A phenylalanine on a helix of the target, a Dabb family protein from Betaproteobacteria, lay among several side chains of the starting nanobody (VHH). All structures and outcomes here were computed, and no affinity was measured.

Target: MAIKHIVLVKFNGEASEGKIAELSKAFAELQFKIKGITAFEAGVNESPEGLNRGLTHAFVMSFVDGAARDAYLPHEQHQAFVSNLKPYLDDVLVVDYSL

Starting nanobody: QVQLQESGGGLVEAGGSLRLSCLGSGLWSSLLRLGWFRQAPGKEREFVASIDRSDGSTNYADSVKGRFTISRDNAKNTVYLQMSSLKPEDTAVYYCAGFDDRYRMVWGQGTQVTVSS

In silico complex, binder last:
């Protein structure tokens, strides 16, 4: 079963627009470094409803199956990315589901 | 919208060389990174090499380091993979791929490389 891995974040005041673009690109580059990633997309919240709970950016990563997602989480390249991302976050929400 | 088309595949003897080309059409300048993947029969598609369109920085799979060189020519909307010291295990369909400023992957149709022993 394919997996959608949805990461919503609120960046803190240390994250310039340039830094956010850099981090977004580094997130997308995991598609080149880690097996089983089948798609990636990102965007800024534009919903007018005000229901985003302060989370402003969405990152959606797709995996071929649950085993790929499970291998991704402890993967060295993913962990290195997380270490670079975390200092710039005020909040994060993660939702996974099967297709 | 970007389309990628590979060419240059074929039959080559072990130890030989081959150069693959990936021609882009459409919004080439929107691509952030391009690369090559390969898929052998019955195996998962695997990363081979990538290059940043803008600054030219590269990354290689360990299995091809020192044998393969990726390069790009932004004036021709083209990425190249120079393959040398080819081995039978390099036999695969080679796919050009990249992601744009929306971070979505685009894929070529693939080109066959066959390395005979």
């Amino acid at each position: 079963m394919a997996i959608k891995h949805i990461v919503l974040v609120k960046f803190n005041g240390e994250a310039s627009e340039g830094k956010i673009a850099e981090l977004s690109k580094a997130f997308a580059e995991l598609q080149f470094k880690i097996k089983g990633i089948t798609a990636f997309e990102a965007g800024v919240n534009e919903s007018p409803e005000g229901l985003n709970r302060g989370l402003t950016h969405a990152f959606v990563m797709s995996f071929v199956d649950g085993a790929a997602r499970d291998a991704y989480l402890p993967h060295e390249q993913h962990q290195a990315f997380v270490s670079n991302l975390k200092p710039y976050l005020d909040d994060v929400l993660v939702v996974d589901y099967s297709l | 919208q970007v389309q990628l088309q590979e060419s240059g595949g074929g039959l080559v003897e072990a130890g030989g060389s081959l150069r693959l080309s990936c021609l882009g059409s459409g919004l080439w300048s929107s691509l952030l990174r391009l690369g090559w993947f390969r898929q052998a029969p019955g195996k998962e598609r695997e990363f081979v090499a990538s290059i940043d369109r803008s600054d030219g920085s590269t990354n290689y799979a360990d299995s091809v380091k020192g044998r393969f060189t990726i390069s790009r020519d932004n004036a021709k909307n083209t990425v190249y993979l120079q393959m040398s010291s080819l081995k039978p295990e390099d036999t695969a369909v080679y796919y050009c791929a990249g992601f744009d400023d929306r971070y979505r992957m685009v894929w070529g149709q693939g080109t066959q490389v066959t390395v005979s022993s």

Numbering runs sequentially along each chain, not by an antibody scheme. That phenylalanine, F32, met the binder's F37, F47, S50, F99 and M105. Each variant was made by editing the incumbent, the best design so far, and was compared with it.

## Variant 1: F99L

The binder's F99, in CDR3, rested against target K25, A28, E29 and F32. F99L was predicted to strengthen binding and became the incumbent. Leucine kept all but K25, so a smaller nonpolar side chain may have fitted the helix more comfortably.

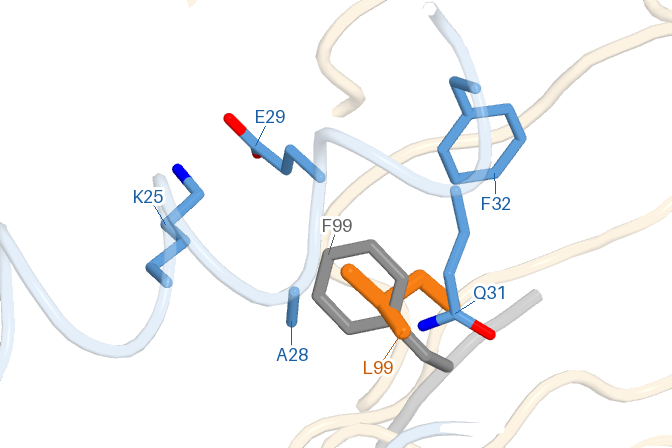
F99L beside target K25, A28, E29 and F32, with the old side chain gray, the new one orange and target residues blue. Dashes in these pictures mark polar contacts in a single prediction; only those that persist from model to model count as bonds in the text.

## Variant 2: Y103M

Y103, also in CDR3, spanned the target's helical S24, K25 and A28 and strand residues F40 and A42. Methionine here was predicted to weaken binding. It no longer reached A42, suggesting that a broad ring covered this patch better.

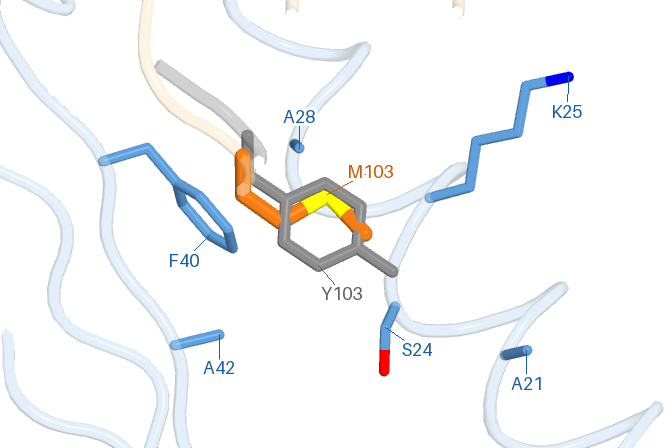
Y103M near target S24, A28, F40 and A42.

## Variant 3: L34Y, A97W, Y103S, M105W

The binder's L34 and A97 only grazed target F32, Y103 covered the helix-and-strand patch, and M105 touched Q31 and F32. Together, the edits were predicted to weaken binding greatly. No reliable pose emerged. Crowding or the lost ring at 103 could have been responsible.

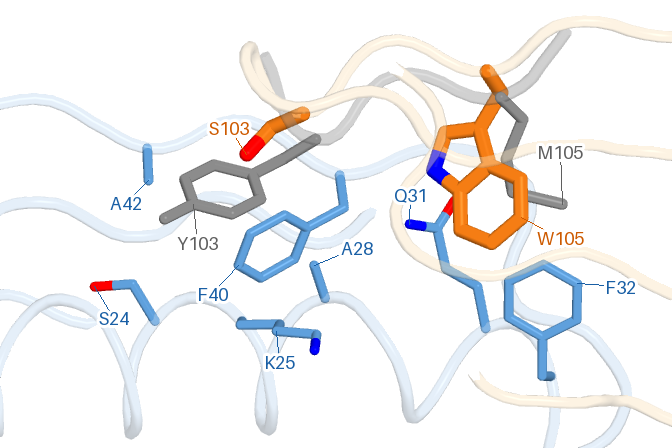
Y103S and M105W laid onto the earlier design's pose, near target Q31, F32 and F40.

## Variant 4: L32E

In CDR1, the binder's L32 leaned on target K25. L32E was predicted to weaken binding. Glutamate kept that contact and added a salt bridge, which perhaps did not repay the cost of taking a charge partly out of water.

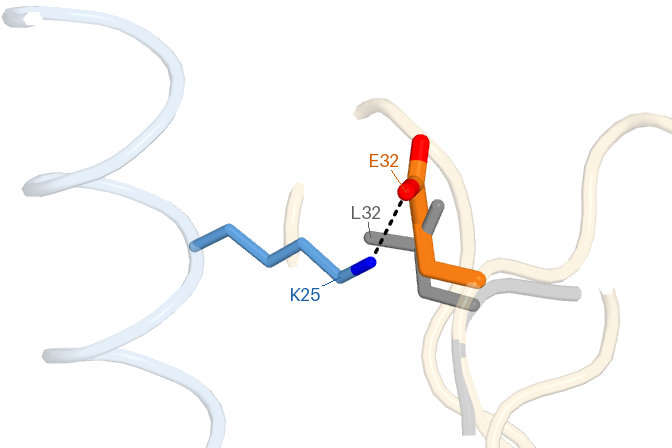
L32E beside target K25.

## Variant 5: Y103F

This edit removed the hydroxyl from the ring covering target S24, K25, A28, F40 and A42. It was predicted to strengthen binding, giving a new incumbent that carried L99 and F103. The ring kept its partners, and a backbone hydrogen bond to target Q31, seen in the starting design, returned. The loop may have settled better.

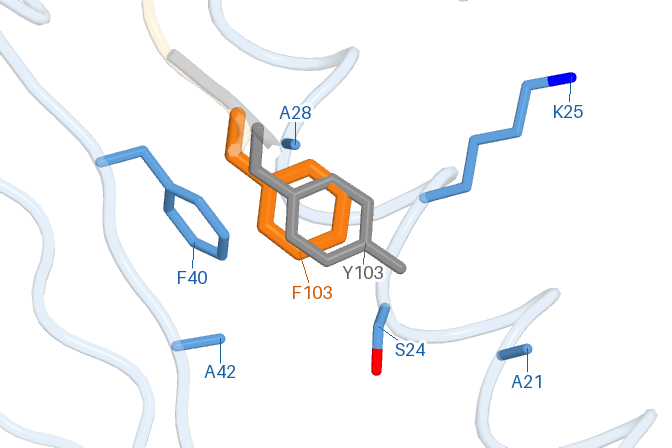
Y103F near target S24, A28, F40 and A42.

## Variant 6: R33L

R33, in CDR1, touched target E29 and F32 and formed a salt bridge with E29. Leucine left predicted binding essentially unchanged, and the incumbent stayed. L33 touched both residues without the bridge, while the binder's L99 lost F32. The charge appeared dispensable.

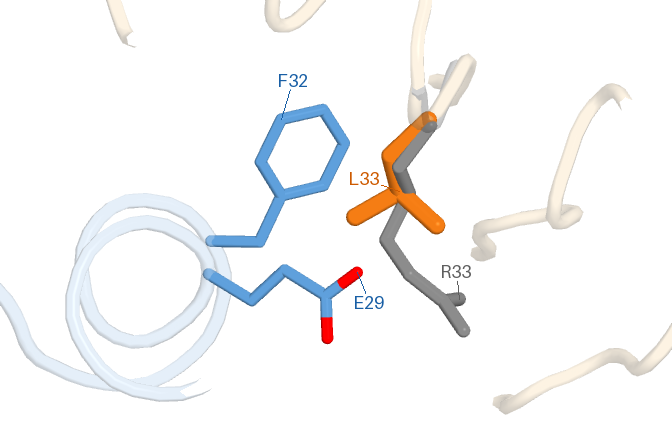
R33L beside target E29 and F32.

## Variant 7: L31I, D55S, L99G, F103Y

The binder's L31 and D55 had no lasting target contact, L99 met A28, E29 and F32, and F103 occupied its patch. This combination was predicted to weaken binding sharply. Positions 31 and 55 stayed uninvolved, Y103 lost K25, and G99 merely brushed F32. Emptying position 99 was the likeliest cause, though it was not tested alone.

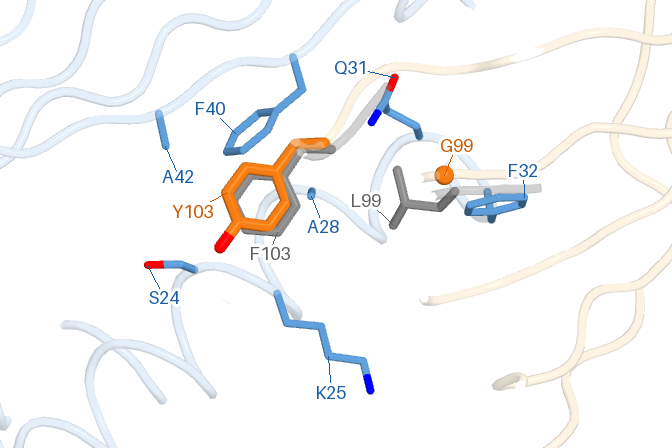
F103Y and L99G near target A28, F32 and F40.

## Variant 8: R33L, L34M, G98A, L99M

The binder's R33 paired with target E29, L34 and G98 skimmed F32, and L99 lay on A28, E29 and F32. The set was predicted to strengthen binding, and all four edits were carried forward. The salt bridge went, but the other contacts remained. Subtler packing may have helped, although the contacts singled out no edit, and R33L alone had been neutral.

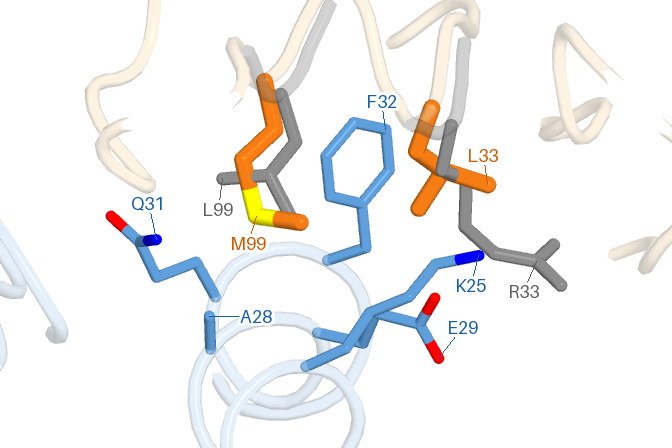
L99M and R33L near target A28, E29 and F32.

## Variant 9: R102F

R102, in CDR3, scarcely reached target F40. Predicted binding weakened with R102F. The ring came no further into contact, so it may have added exposed hydrophobic surface for no return.

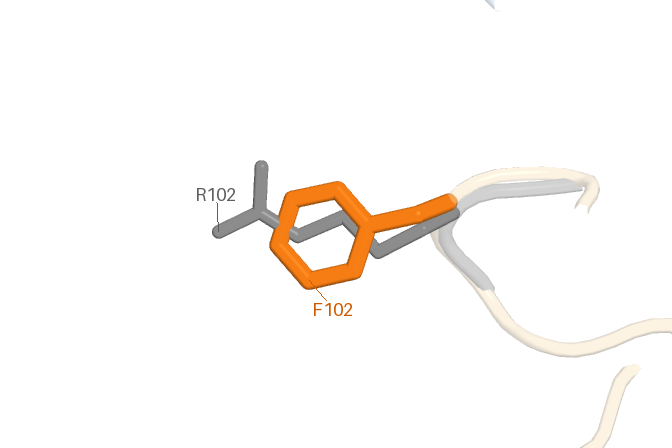
R102F, with no target residue near enough to draw.

## Variant 10: S50I

The binder's small S50, in CDR2, sat against target F32. Isoleucine was predicted to weaken binding severely. It still touched F32, but binder M99 lost E29 and F103 lost its hydrogen bond to Q31. Binder L33 gained K25, and D52 moved away from the like-charged E29. The branched side chain probably disturbed the surrounding fit.

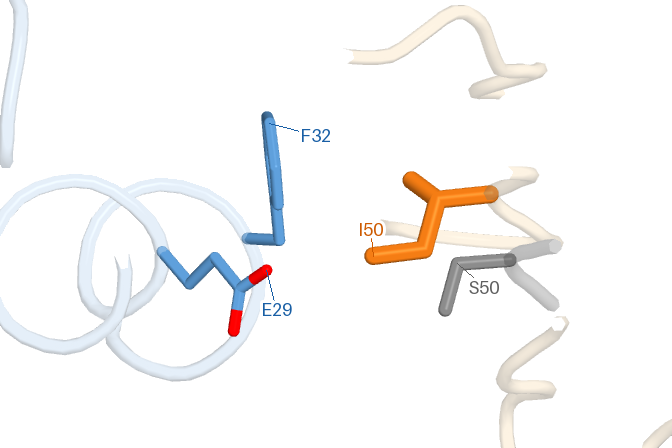
S50I near target E29 and F32.

## Variant 11: F103Y

This edit restored the hydroxyl to the ring spanning the target's helix and strand. Predicted binding stayed about level, and the incumbent kept F103. Tyrosine preserved every contact, including the hydrogen bond to Q31, so phenylalanine's earlier advantage seemed to depend on its surroundings.

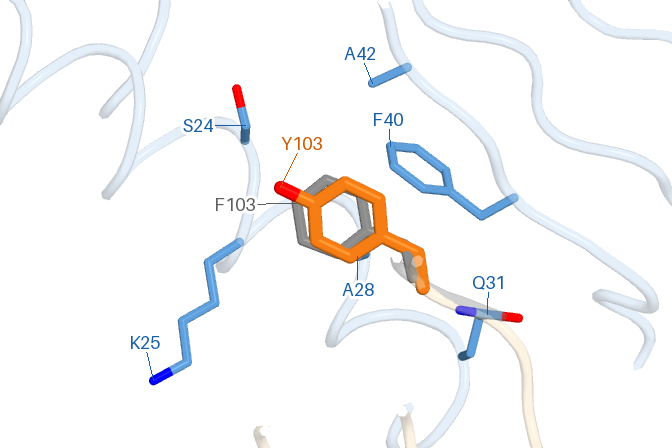
F103Y near target A28, Q31, F40 and A42.

## Variant 12: S50T

Threonine added just a methyl group to the serine touching target F32. The edit was predicted to weaken binding greatly. F32 stayed in contact, but binder M99 again lost E29, and F103 its bond to Q31. New contacts, a backbone hydrogen bond from binder R102 to target A42 and R104 against target E41, did not compensate. Branching close to the backbone looked poorly tolerated.

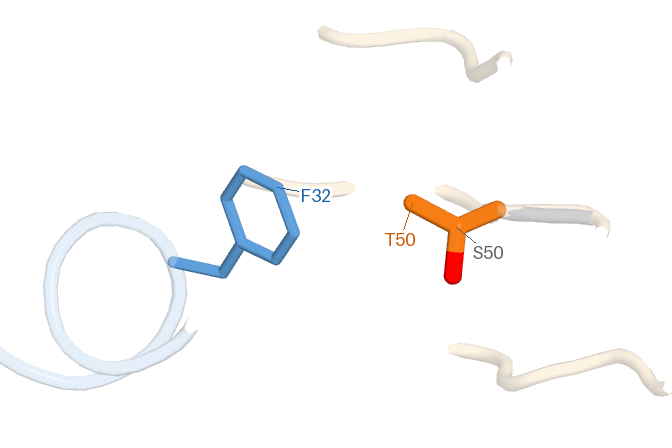
S50T beside target F32, with the old binder laid onto the new pose.

## Variant 13: L32S

Serine replaced the binder leucine resting on target K25. A large weakening of binding was predicted. S32 hardly reached K25, and binder M99 lost target F32. Leucine probably both covered the lysine's hydrocarbon stem and supported neighboring packing.

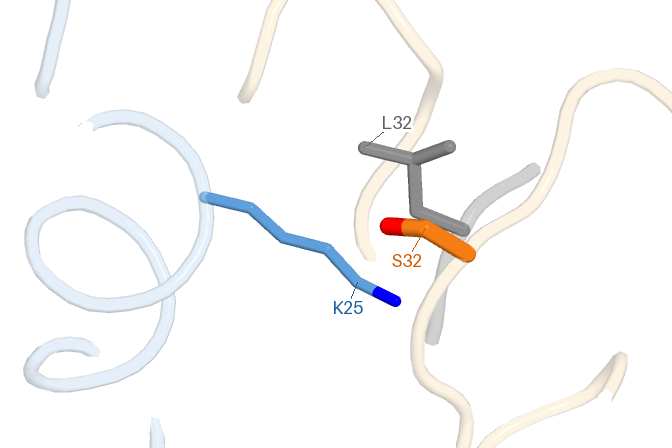
L32S beside target K25.

## Variant 14: M99K

The binder's M99 lay across target A28, E29 and F32. Lysine was predicted to weaken binding drastically. The variant had no dependable pose. Despite the nearby E29, a charge was probably costly against alanine and phenylalanine.

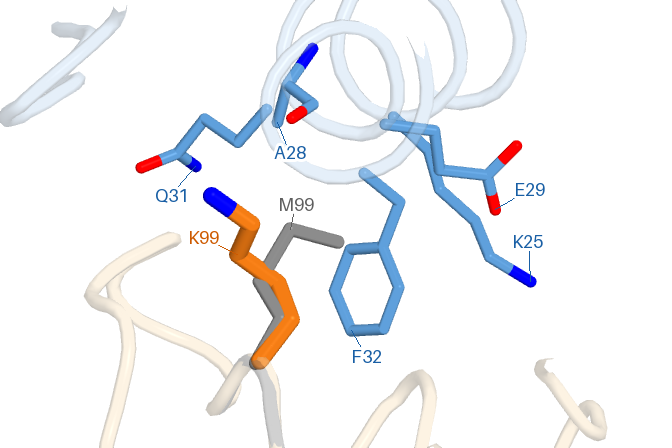
M99K laid onto the earlier design's pose, near target A28, E29 and F32.

## Variant 15: S50R

Arginine took the place of the serine against target F32. S50R was predicted to weaken binding, though less than isoleucine or threonine had. It kept F32, and the contacts did not explain the loss. Its flexible chain, unbranched near the backbone, may have been easier to accommodate than theirs.

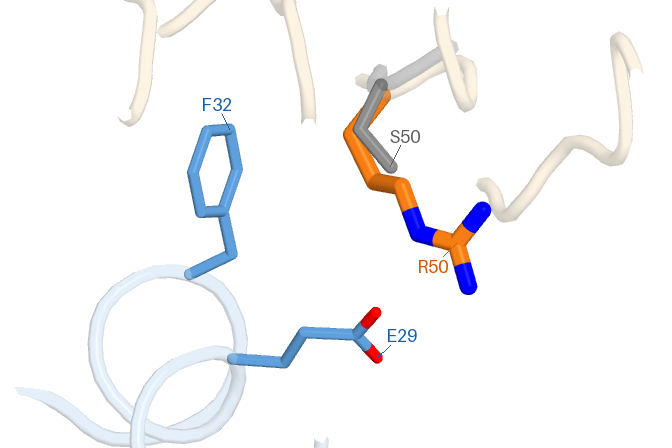
S50R near target E29 and F32.

## Variant 16: G35F

G35, in CDR1, made only glancing contact with target F32. G35F was predicted to weaken binding heavily. The new ring met F32, but the pose shifted: binder L33 lost E29 and F32, and F47 lost F32, while R102 and R104 gained target A42 and E41. Glycine had apparently left room for the target's ring.

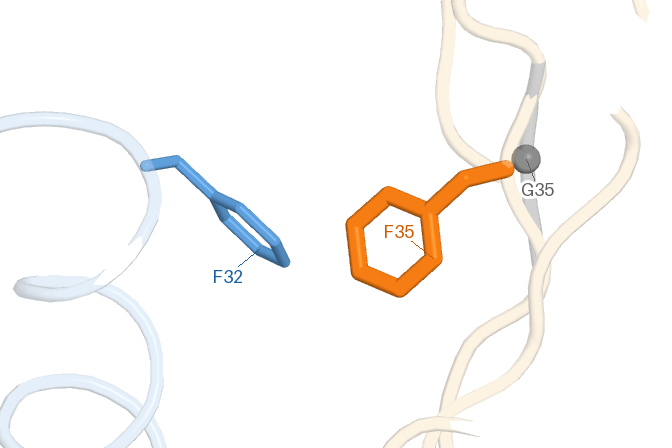
G35F beside target F32, with the old binder laid onto the new pose.

## Variant 17: G35L

Leucine replaced the same glycine at the edge of target F32. This too was predicted to weaken binding greatly. L35 pressed on F32, with the same losses and gains elsewhere as F35, pointing to bulk rather than aromaticity as the problem.

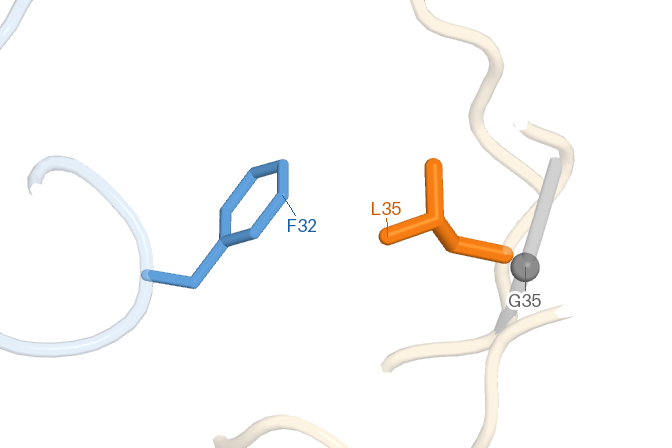
G35L beside target F32, with the old binder laid onto the new pose.

## Variant 18: L32E

The binder's L32 still rested on target K25 when glutamate was tried in this later incumbent. The edit was predicted to weaken binding, this time by a wide margin. The salt bridge formed, but packing on K25 disappeared and binder M99 lost target F32. Nonpolar contact again seemed worth more than a charge pair.

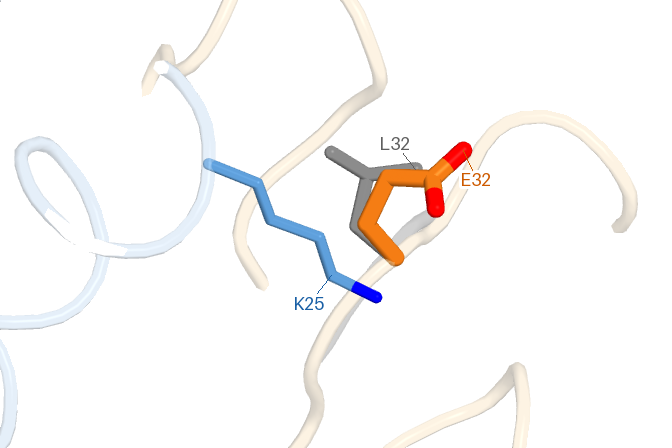
L32E next to target K25.

## What the target wants

Variant 8 was the best design, with a confidently modelled interface and far stronger predicted binding than the start. It carried R33L, L34M, G98A, F99M and Y103F.

Final nanobody: QVQLQESGGGLVEAGGSLRLSCLGSGLWSSLLLMGWFRQAPGKEREFVASIDRSDGSTNYADSVKGRFTISRDNAKNTVYLQMSSLKPEDTAVYYCAAMDDRFRMVWGQGTQVTVSS

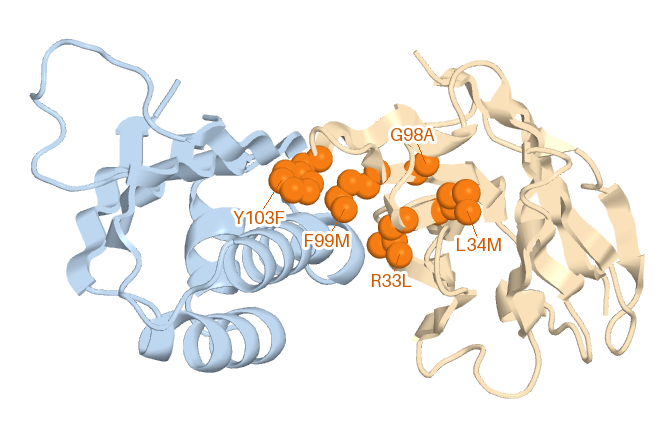
The final complex, with the target pale blue, the binder pale orange and side chains that differ from the start as orange spheres.

The predictions favored a largely nonpolar cradle for target F32, formed by the binder's L33, F37, F47, M99 and M105, with room left by G35 and S50. Position 99 suited leucine or methionine against target A28, E29 and F32. Position 103 suited an aromatic ring across S24, K25, A28, F40 and A42, with phenylalanine and tyrosine about equal in the final setting. Target K25 was best met by leucine at binder position 32, alongside a salt bridge from D52, which was never edited. The bridge from position 33 to E29 was expendable.

The predictions argued against bulk at 35, enlarging or especially branching the serine at 50, polar replacements at 32, lysine and probably glycine at 99, and phenylalanine at 102. A new contact was no improvement when it came at the expense of the existing packing.